Target, glycerol-3-phosphate cytidylyltransferase from Actinomycetes: MARIGYAPGAYDLFHVGHLNILRLAKQHCDHLIAGVVSDEMLELTKGARPVVPLAERMEIVRHISFVDEVVAEVVPDKVDTWRSVGFDVIFKGDDWRGTAKGDKLERDFAAVGVEVHYFPYTVHTSSTALRRALAQLDGLAPAPGPAAVAPVLPVHEAGVLSQA

Starting design, a 71-residue minibinder: MTKEQLKELVQTVRDNREIYELEADSAVIRGLYRSYLAILVAVLLKNGDTETAAEYQAIYDEVLAEDEAAQ

Predicted starting complex, target first:
Amino acid sequence: MARIGYAPGAYDLFHVGHLNILRLAKQHCDHLIAGVVSDEMLELTKGARPVVPLAERMEIVRHISFVDEVVAEVVPDKVDTWRSVGFDVIFKGDDWRGTAKGDKLERDFAAVGVEVHYFPYTVHTSSTALRRALAQLDGLAPAPGPAAVAPVLPVHEAGVLSQA
Amino acid sequence: MTKEQLKELVQTVRDNREIYELEADSAVIRGLYRSYLAILVAVLLKNGDTETAAEYQAIYDEVLAEDEAAQ
Repeated sequence: MARIGYAPGAYDLFHVGHLNILRLAKQHCDHLIAGVVSDEMLELTKGARPVVPLAERMEIVRHISFVDEVVAEVVPDKVDTWRSVGFDVIFKGDDWRGTAKGDKLERDFAAVGVEVHYFPYTVHTSSTALRRALAQLDGLAPAPGPAAVAPVLPVHEAGVLSQA
Repeated sequence: MTKEQLKELVQTVRDNREIYELEADSAVIRGLYRSYLAILVAVLLKNGDTETAAEYQAIYDEVLAEDEAAQ
């Protein structure tokens, strides 16, 4: 029986940290689904839209050879996503372990027989450095930040708050 | 940007070379890597490090030539 894995994320400004999480996730399942969080959901949950639009983020992730399927995550509750997508394990960074969000996730998925699997958290180094570089080239921000919420960067949208 | 921040950016782009090496058959992934190289070169020039900028410009040109040959 094929084991289906689900790796949700923003996958904004795709970088090696994202690649490493997806590679590790594929080692724990037979079929890996990447759930790309919609612009609207990121805005609601993180307070800013991503730099790269959903369709483009999905297209990039779809080209990663060990990602078998890509879906849009358009609702905030992971169990609701599970009901529509179907998977046996959900992957998260271990920054969720021991938090209220992580505890809820574990309780909810234990009730329906879905494993929650944590990976070592990789801090925001790639995304932060790229956002800072884009801000310097744009000349807009004395510090990249929520006040600048720069959905319209001349070069191509950067500096919005998102998962690192 | 500070000297330390520039070093972080160089390392970020260098680390992202792994994506290019693993998935180089994809035009989308090659374009992504070129975009990061272009950002790095522009920032290095803006911060006066023309020698390092030239190094990464050469890498950008190599990847671009490969992309154009693959079309």

The site on the target includes a stretch around L13, F14, H15 and V16, a patch from I60 to F66, and a helical segment from S126 to L137 that carries several nonpolar side chains and the positively charged R132. The binder meets it mainly with its first two helices and the loop between them.

All structures and binding effects here come from prediction, not laboratory measurement. Each mutant is compared with the reference, the best design so far, which is initially the starting design.

## Mutant 1: E8R/I19L

After E8R/I19L, the binder is predicted to bind far more loosely. In the reference, binder E8 forms a salt bridge with target R132, and binder I19 nestles against target F14, H15, V16 and L19. The mutant cannot be placed confidently, so explanations rest on those old contacts. Arginine may repel R132 and leucine's different branching may fit poorly, but the two effects cannot be separated.

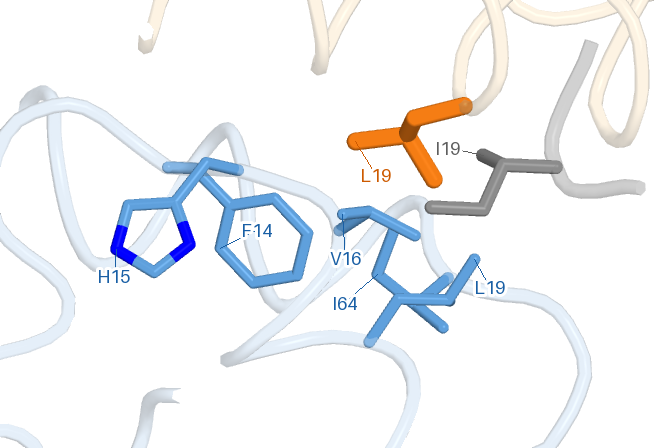
I19L beside target F14, H15, V16 and L19, with the old side chain gray, the new one orange and target residues blue. Each close-up shows one of several predicted models, with close polar atoms joined by dashes; a bond that most other predictions lack is treated as absent in the text.

## Mutant 2: E8Q/V28A

With E8Q/V28A, recognition of the target is expected to deteriorate. Glutamine lacks the charge that pairs with target R132, while alanine offers less surface than binder V28, in helix 2, presents to target I60 and H63. Either loss could matter, and no reliable pose emerges.

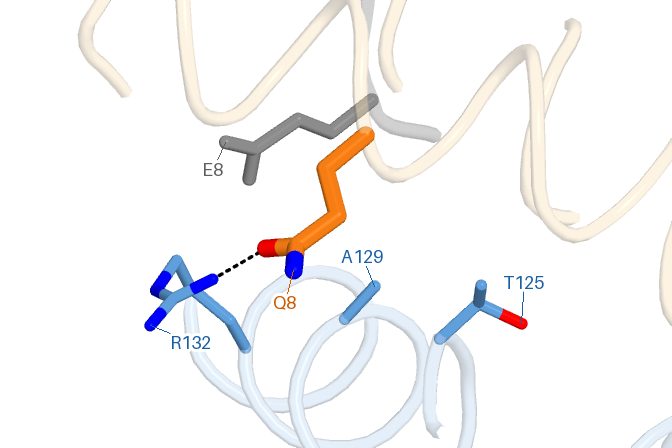
E8Q near target A129 and R132.

## Mutant 3: Y36W/A42Y

The computed change in binding for Y36W/A42Y is a decrease. Binder Y36, in helix 2, hydrogen-bonds to the backbone of target L13 and F14 and rests against F14 and L130. Binder A42 touches target L137. Tryptophan lacks the tyrosine hydroxyl, and both replacements add bulk that may not fit, though the mutant's placement is uncertain.

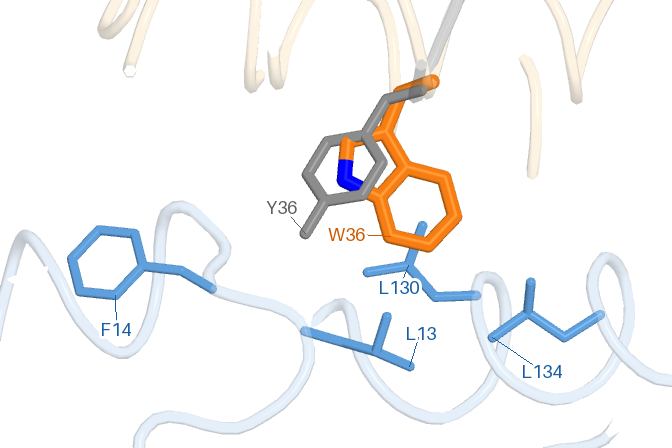
Y36W among target L13, F14, L130 and L134.

## Mutant 4: N16Y/L32E

Prediction classes N16Y/L32E as strongly affinity-reducing. Binder N16 lies against target H15 and hydrogen-bonds to the backbone of V16, while binder L32 covers target F14 and I60. No dependable complex results. A large ring could disrupt the hydrogen bond, and a carboxylate would be costly to bury between nonpolar side chains.

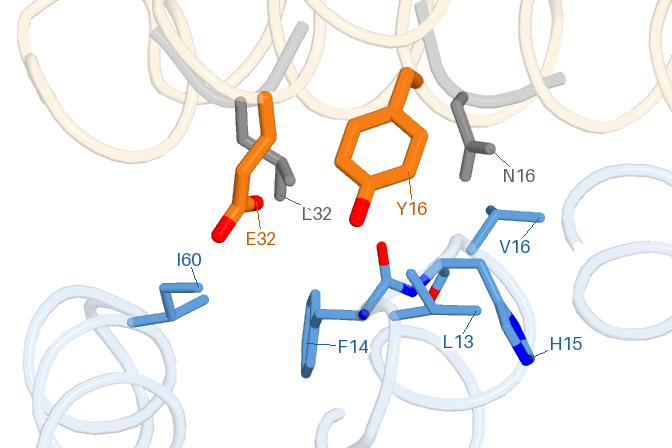
N16Y/L32E laid onto the reference pose, with target F14, H15, V16 and I60.

## Mutant 5: Q5M

After Q5M, the binder is predicted to hold the target more loosely. Binder Q5, early in helix 1, leans on target R132. The mutant's contacts are unresolved, but this single substitution suggests that a nonpolar side chain is a poorer neighbour for that arginine than an amide.

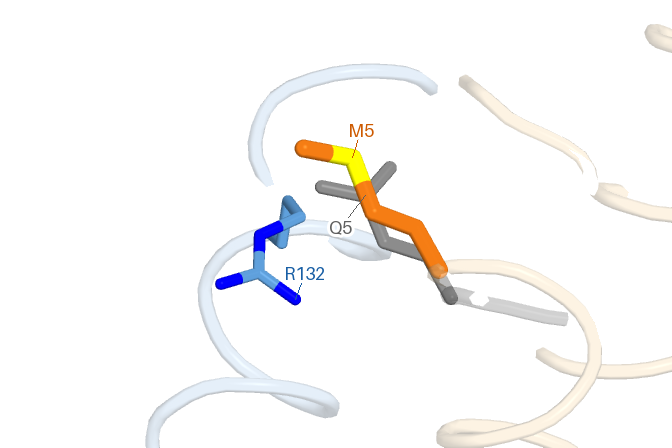
Q5M next to target R132.

## Mutant 6: V28L/Y36W

Should V28L/Y36W be made, modelled recognition deteriorates sharply. Leucine changes the shape facing target I60 and H63, and tryptophan again replaces the tyrosine bonded to the target backbone. There is no trustworthy pose. Two setbacks now cast suspicion on Y36W, although neither isolates it.

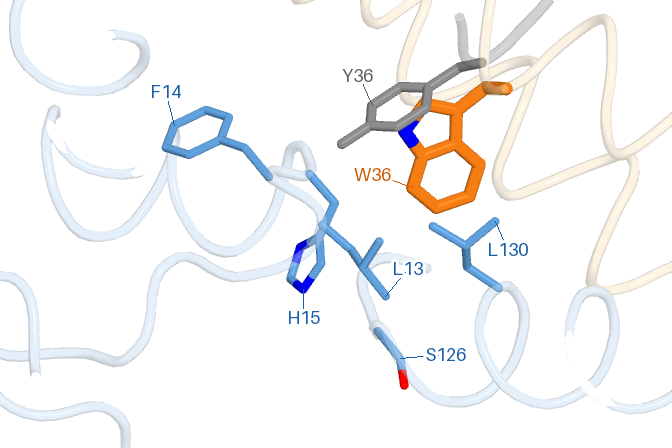
Y36W with target L13, F14, H15 and L130.

## Mutant 7: M1K/A42I

For M1K/A42I, the calculation gives a large decrease in binding. Binder M1, at the chain's start, touches target R132 and Q136, so lysine may bring like charges together. Isoleucine may crowd target L137 where alanine fits. With the binder's position unsettled, both explanations remain open.

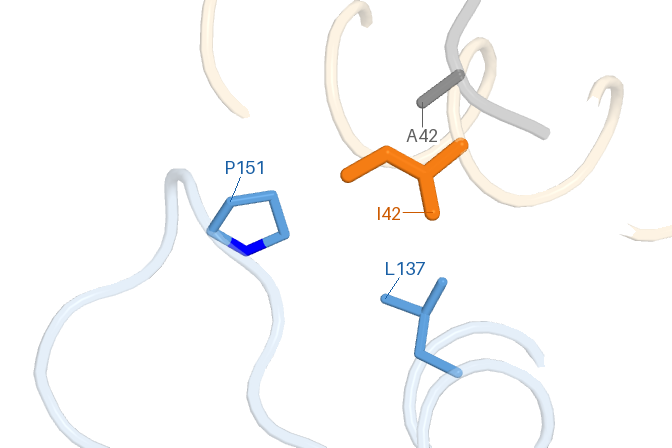
A42I near target L137 and P151.

## Mutant 8: E23G/N47R

E23G/N47R is predicted to be affinity-reducing. Binder E23, in the loop, lies against target I64 and S65 and hydrogen-bonds to both the backbone and side chain of S65. Binder N47 hydrogen-bonds to target Q136. Glycine has no side chain to offer and arginine is much longer than asparagine, so either anchor may be lost. The model finds no firm placement.

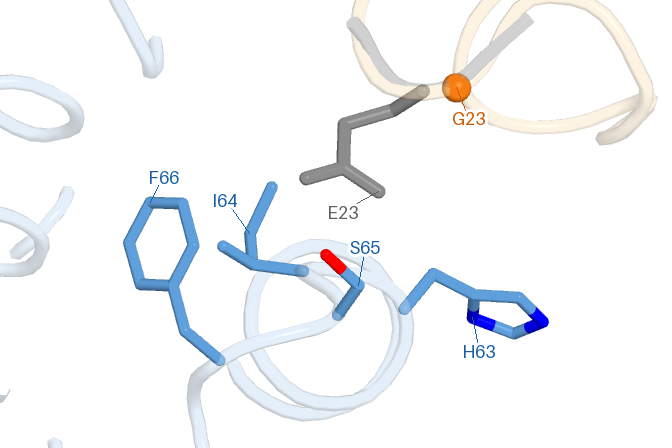
E23G laid onto the reference pose, beside target H63, I64, S65 and F66.

## Mutant 9: Y36L

After Y36L, the binder is expected to bind much more loosely. Leucine remains hydrophobic but has neither the ring that meets target F14 and L130 nor a hydroxyl for the backbone of L13 and F14. Although the new pose is unreliable, this lone substitution suggests that hydrophobicity is not enough here.

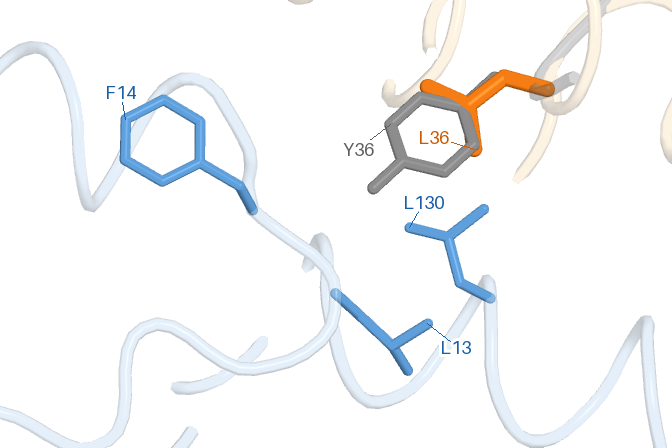
Y36L laid onto the reference pose, with target L13, F14 and L130.

## Mutant 10: I29Y

With I29Y, predicted recognition falls steeply. Binder I29, near the start of helix 2, sits against target H63. The mutant has no well-defined docking position, and a plausible reading is that tyrosine is too large for the space.

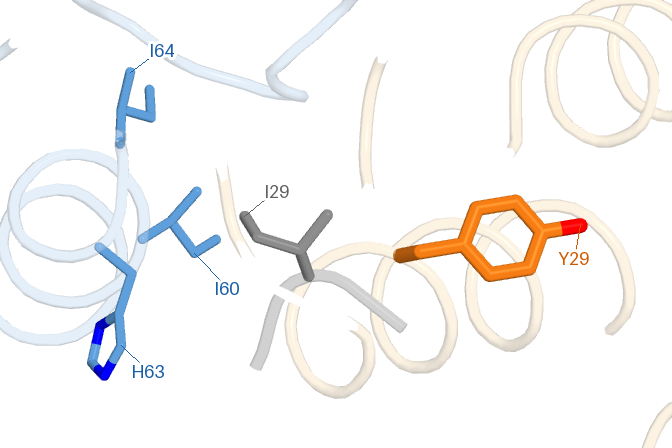
I29Y near target I60, H63 and I64.

## Mutant 11: V28M

Computed binding is essentially unchanged by V28M. Methionine keeps valine's contacts with target I60 and H63 and also reaches E59. Its flexibility probably lets it adapt, but the added contact brings no clear benefit, and the reference keeps valine.

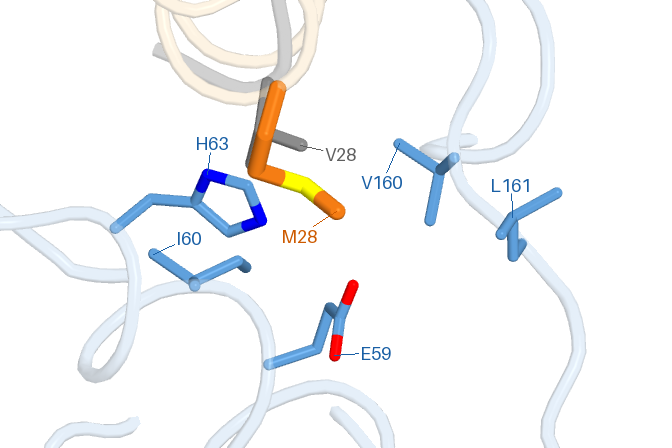
V28M with target E59, I60 and H63.

## Mutant 12: Q5D

The prediction marks Q5D as strongly affinity-enhancing. Aspartate still touches target R132, as glutamine does, and adds a salt bridge to it. Elsewhere, binder L22 gains contacts with target L19 and F66. Alongside Q5M, this suggests that the position benefits from a charge complementary to the arginine. Q5D becomes the reference.

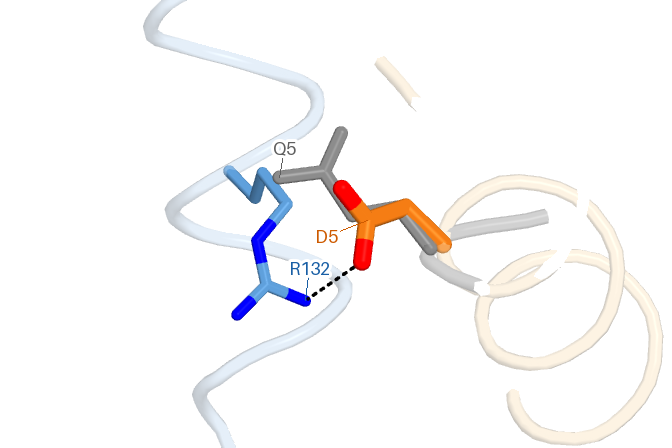
Q5D beside target R132.

## Mutant 13: R34D/N47D

After R34D/N47D, predicted binding is far looser. Binder R34, in helix 2, has no lasting target contact, whereas binder N47 hydrogen-bonds to target Q136. Aspartate cannot donate a hydrogen bond as asparagine can, and the charge reversal at 34 might disturb the binder itself. No convincing pose is available to clarify this.

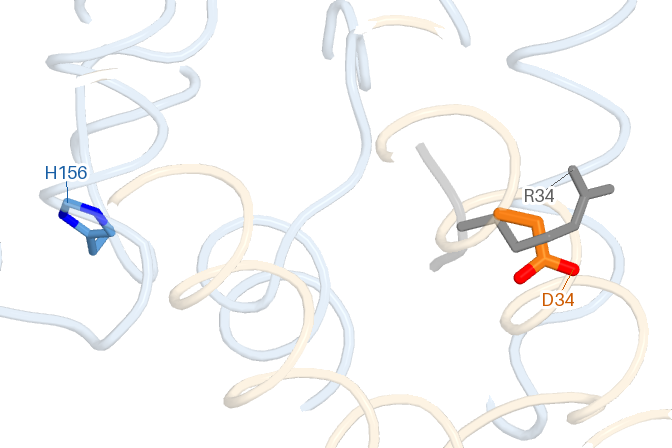
R34D with target H156.

## Mutant 14: K46I/A54K

Should K46I/A54K be made, recognition is predicted to improve. In the current reference, binder K46 touches target Q136 and L140; isoleucine retains only L140, a suitable nonpolar partner. Binder position 54, in helix 3, makes no persistent target contact before or after. The contacts do not establish which substitution helps, and both are carried forward.

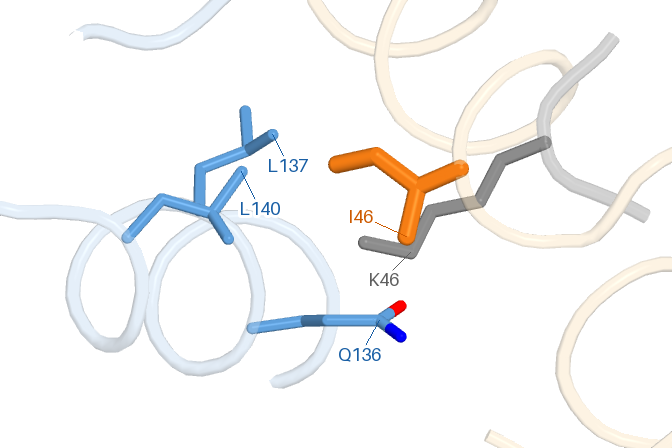
K46I near target Q136, L137 and L140.

## Mutant 15: G31R/R34L

The modelled change in binding for G31R/R34L is an increase. Neither helix 2 position contacts the target consistently in either design, and binder L32 loses its contact with target F14, so the interface does not explain the gain. Replacing glycine may stabilize the helix, but that is conjecture. Both substitutions join the reference.

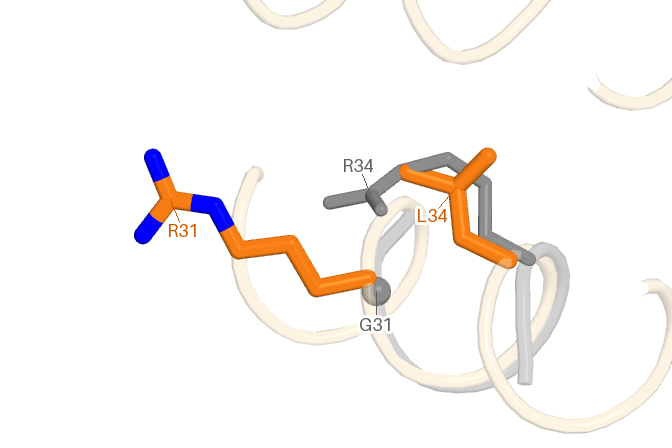
G31R/R34L, with no target residue close enough to be drawn.

## Mutant 16: E23Y/I39Q

E23Y/I39Q is computed to be strongly affinity-reducing. Tyrosine replaces the glutamate bonded to target S65, and glutamine puts a polar group where binder I39 meets target L134 and L137. Both could be mismatches, though the mutant's binding mode is undetermined.

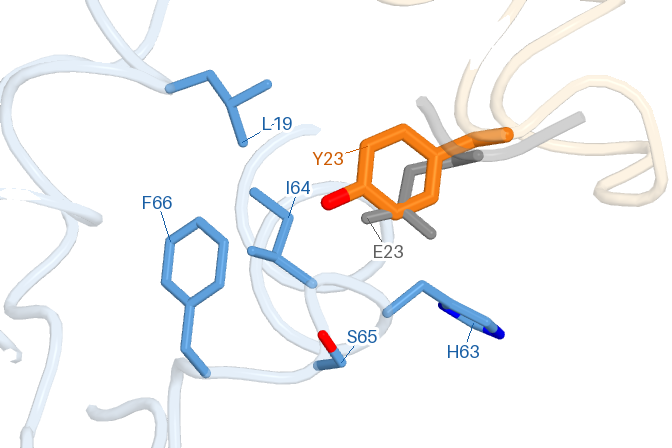
E23Y beside target H63, I64, S65 and F66.

## Mutant 17: Y36L/Y60N

After Y36L/Y60N, the binder is predicted to bind much less tightly. Binder Y36 still bonds to the backbone of target L13 and F14 in the reference, while binder Y60, in helix 3, has no regular target contact. The pose is again doubtful. Given mutant 9, Y36L could account for the drop, although Y60N may contribute.

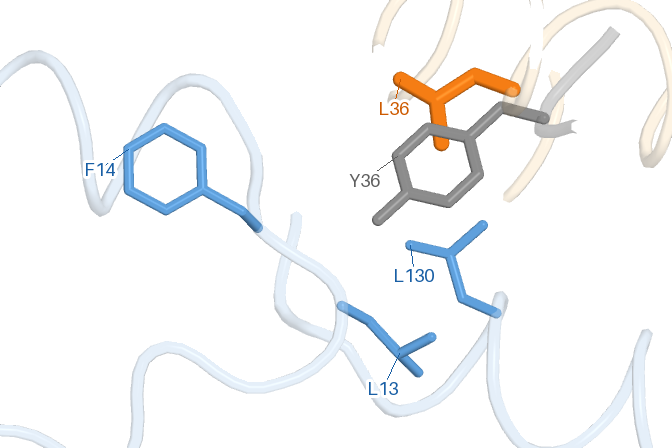
Y36L near target L13, F14 and L130.

## Mutant 18: L9M/I39W

With L9M/I39W, recognition is expected to deteriorate markedly. Methionine keeps binder L9's contacts with target L130 and A133 but loses A129. Tryptophan keeps isoleucine's contacts with target L134 and L137 and adds L13 and L130. The binder shifts: its E8 gains target A129, and its E18 trades target L19 for V16. The large ring may push the binder out of place, a reminder that more contact need not mean better fit.

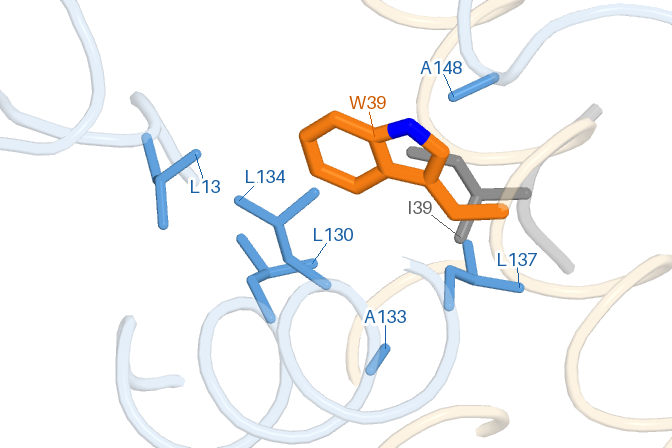
I39W among target L13, L130, L134 and L137.

## Mutant 19: T12L

The calculation shows no clear change in binding for T12L. Binder T12, in helix 1, rests on target S126 and L130, whereas leucine only grazes these and S127. As the pose shifts, binder M1 reaches target A133 and binder I39 reaches L130, but the salt bridge from binder E8 to target R132 disappears. Gains and losses may cancel, and the reference keeps threonine.

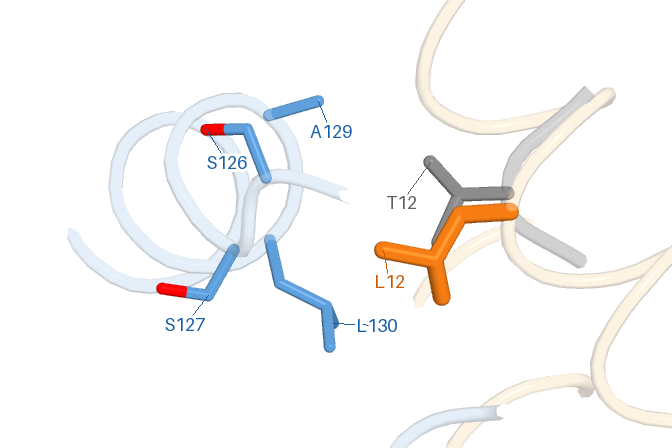
T12L near target S126, S127 and L130.

## The resulting design

The best design is mutant 15, which carries Q5D/G31R/R34L/K46I/A54K. It is predicted to bind far better than the starting design, with a confidently modelled interface.

Final sequence: MTKEDLKELVQTVRDNREIYELEADSAVIRRLYLSYLAILVAVLLINGDTETAKEYQAIYDEVLAEDEAAQ

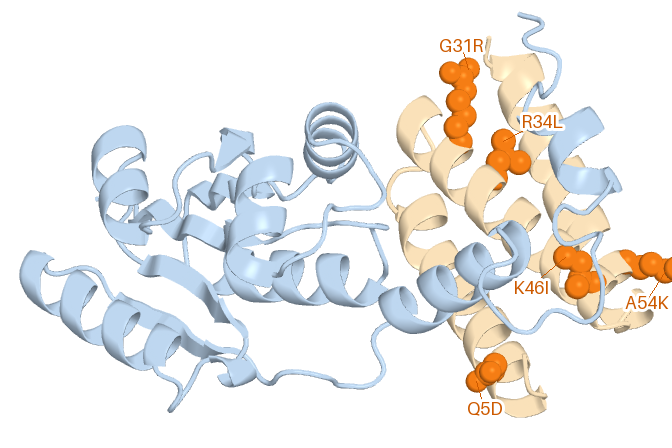
The final complex, with the target pale blue, the binder pale orange and side chains that differ from the start as orange spheres.

## What this target wants

The predictions favor negative charge beside target R132. Aspartate at binder position 5 is the only gain traced to a single substitution, and E8 supplies another salt bridge. They also favor tyrosine at binder position 36, bonded to the backbone of target L13 and F14, and a compact side chain such as isoleucine at 29, against target H63.

On weaker evidence, from paired substitutions, they favor keeping the binder's polar anchors: N16 for the backbone of target V16, E23 for S65 and N47 for Q136. The same caution applies to its aliphatic contacts, I19 against target F14 to L19, L32 against I60, and L9, I39 and A42 along the helix bearing L130 to L137. Binder position 28 tolerates methionine and 12 tolerates leucine, while the benefit of the substitutions at 31, 34, 46 and 54 remains unexplained.

The predictions argue against replacing binder Y36 or placing methionine at 5 or tyrosine at 29. More tentatively, they disfavor positive charge near target R132, polar groups against the nonpolar patches, and extra bulk where a smaller side chain already fits.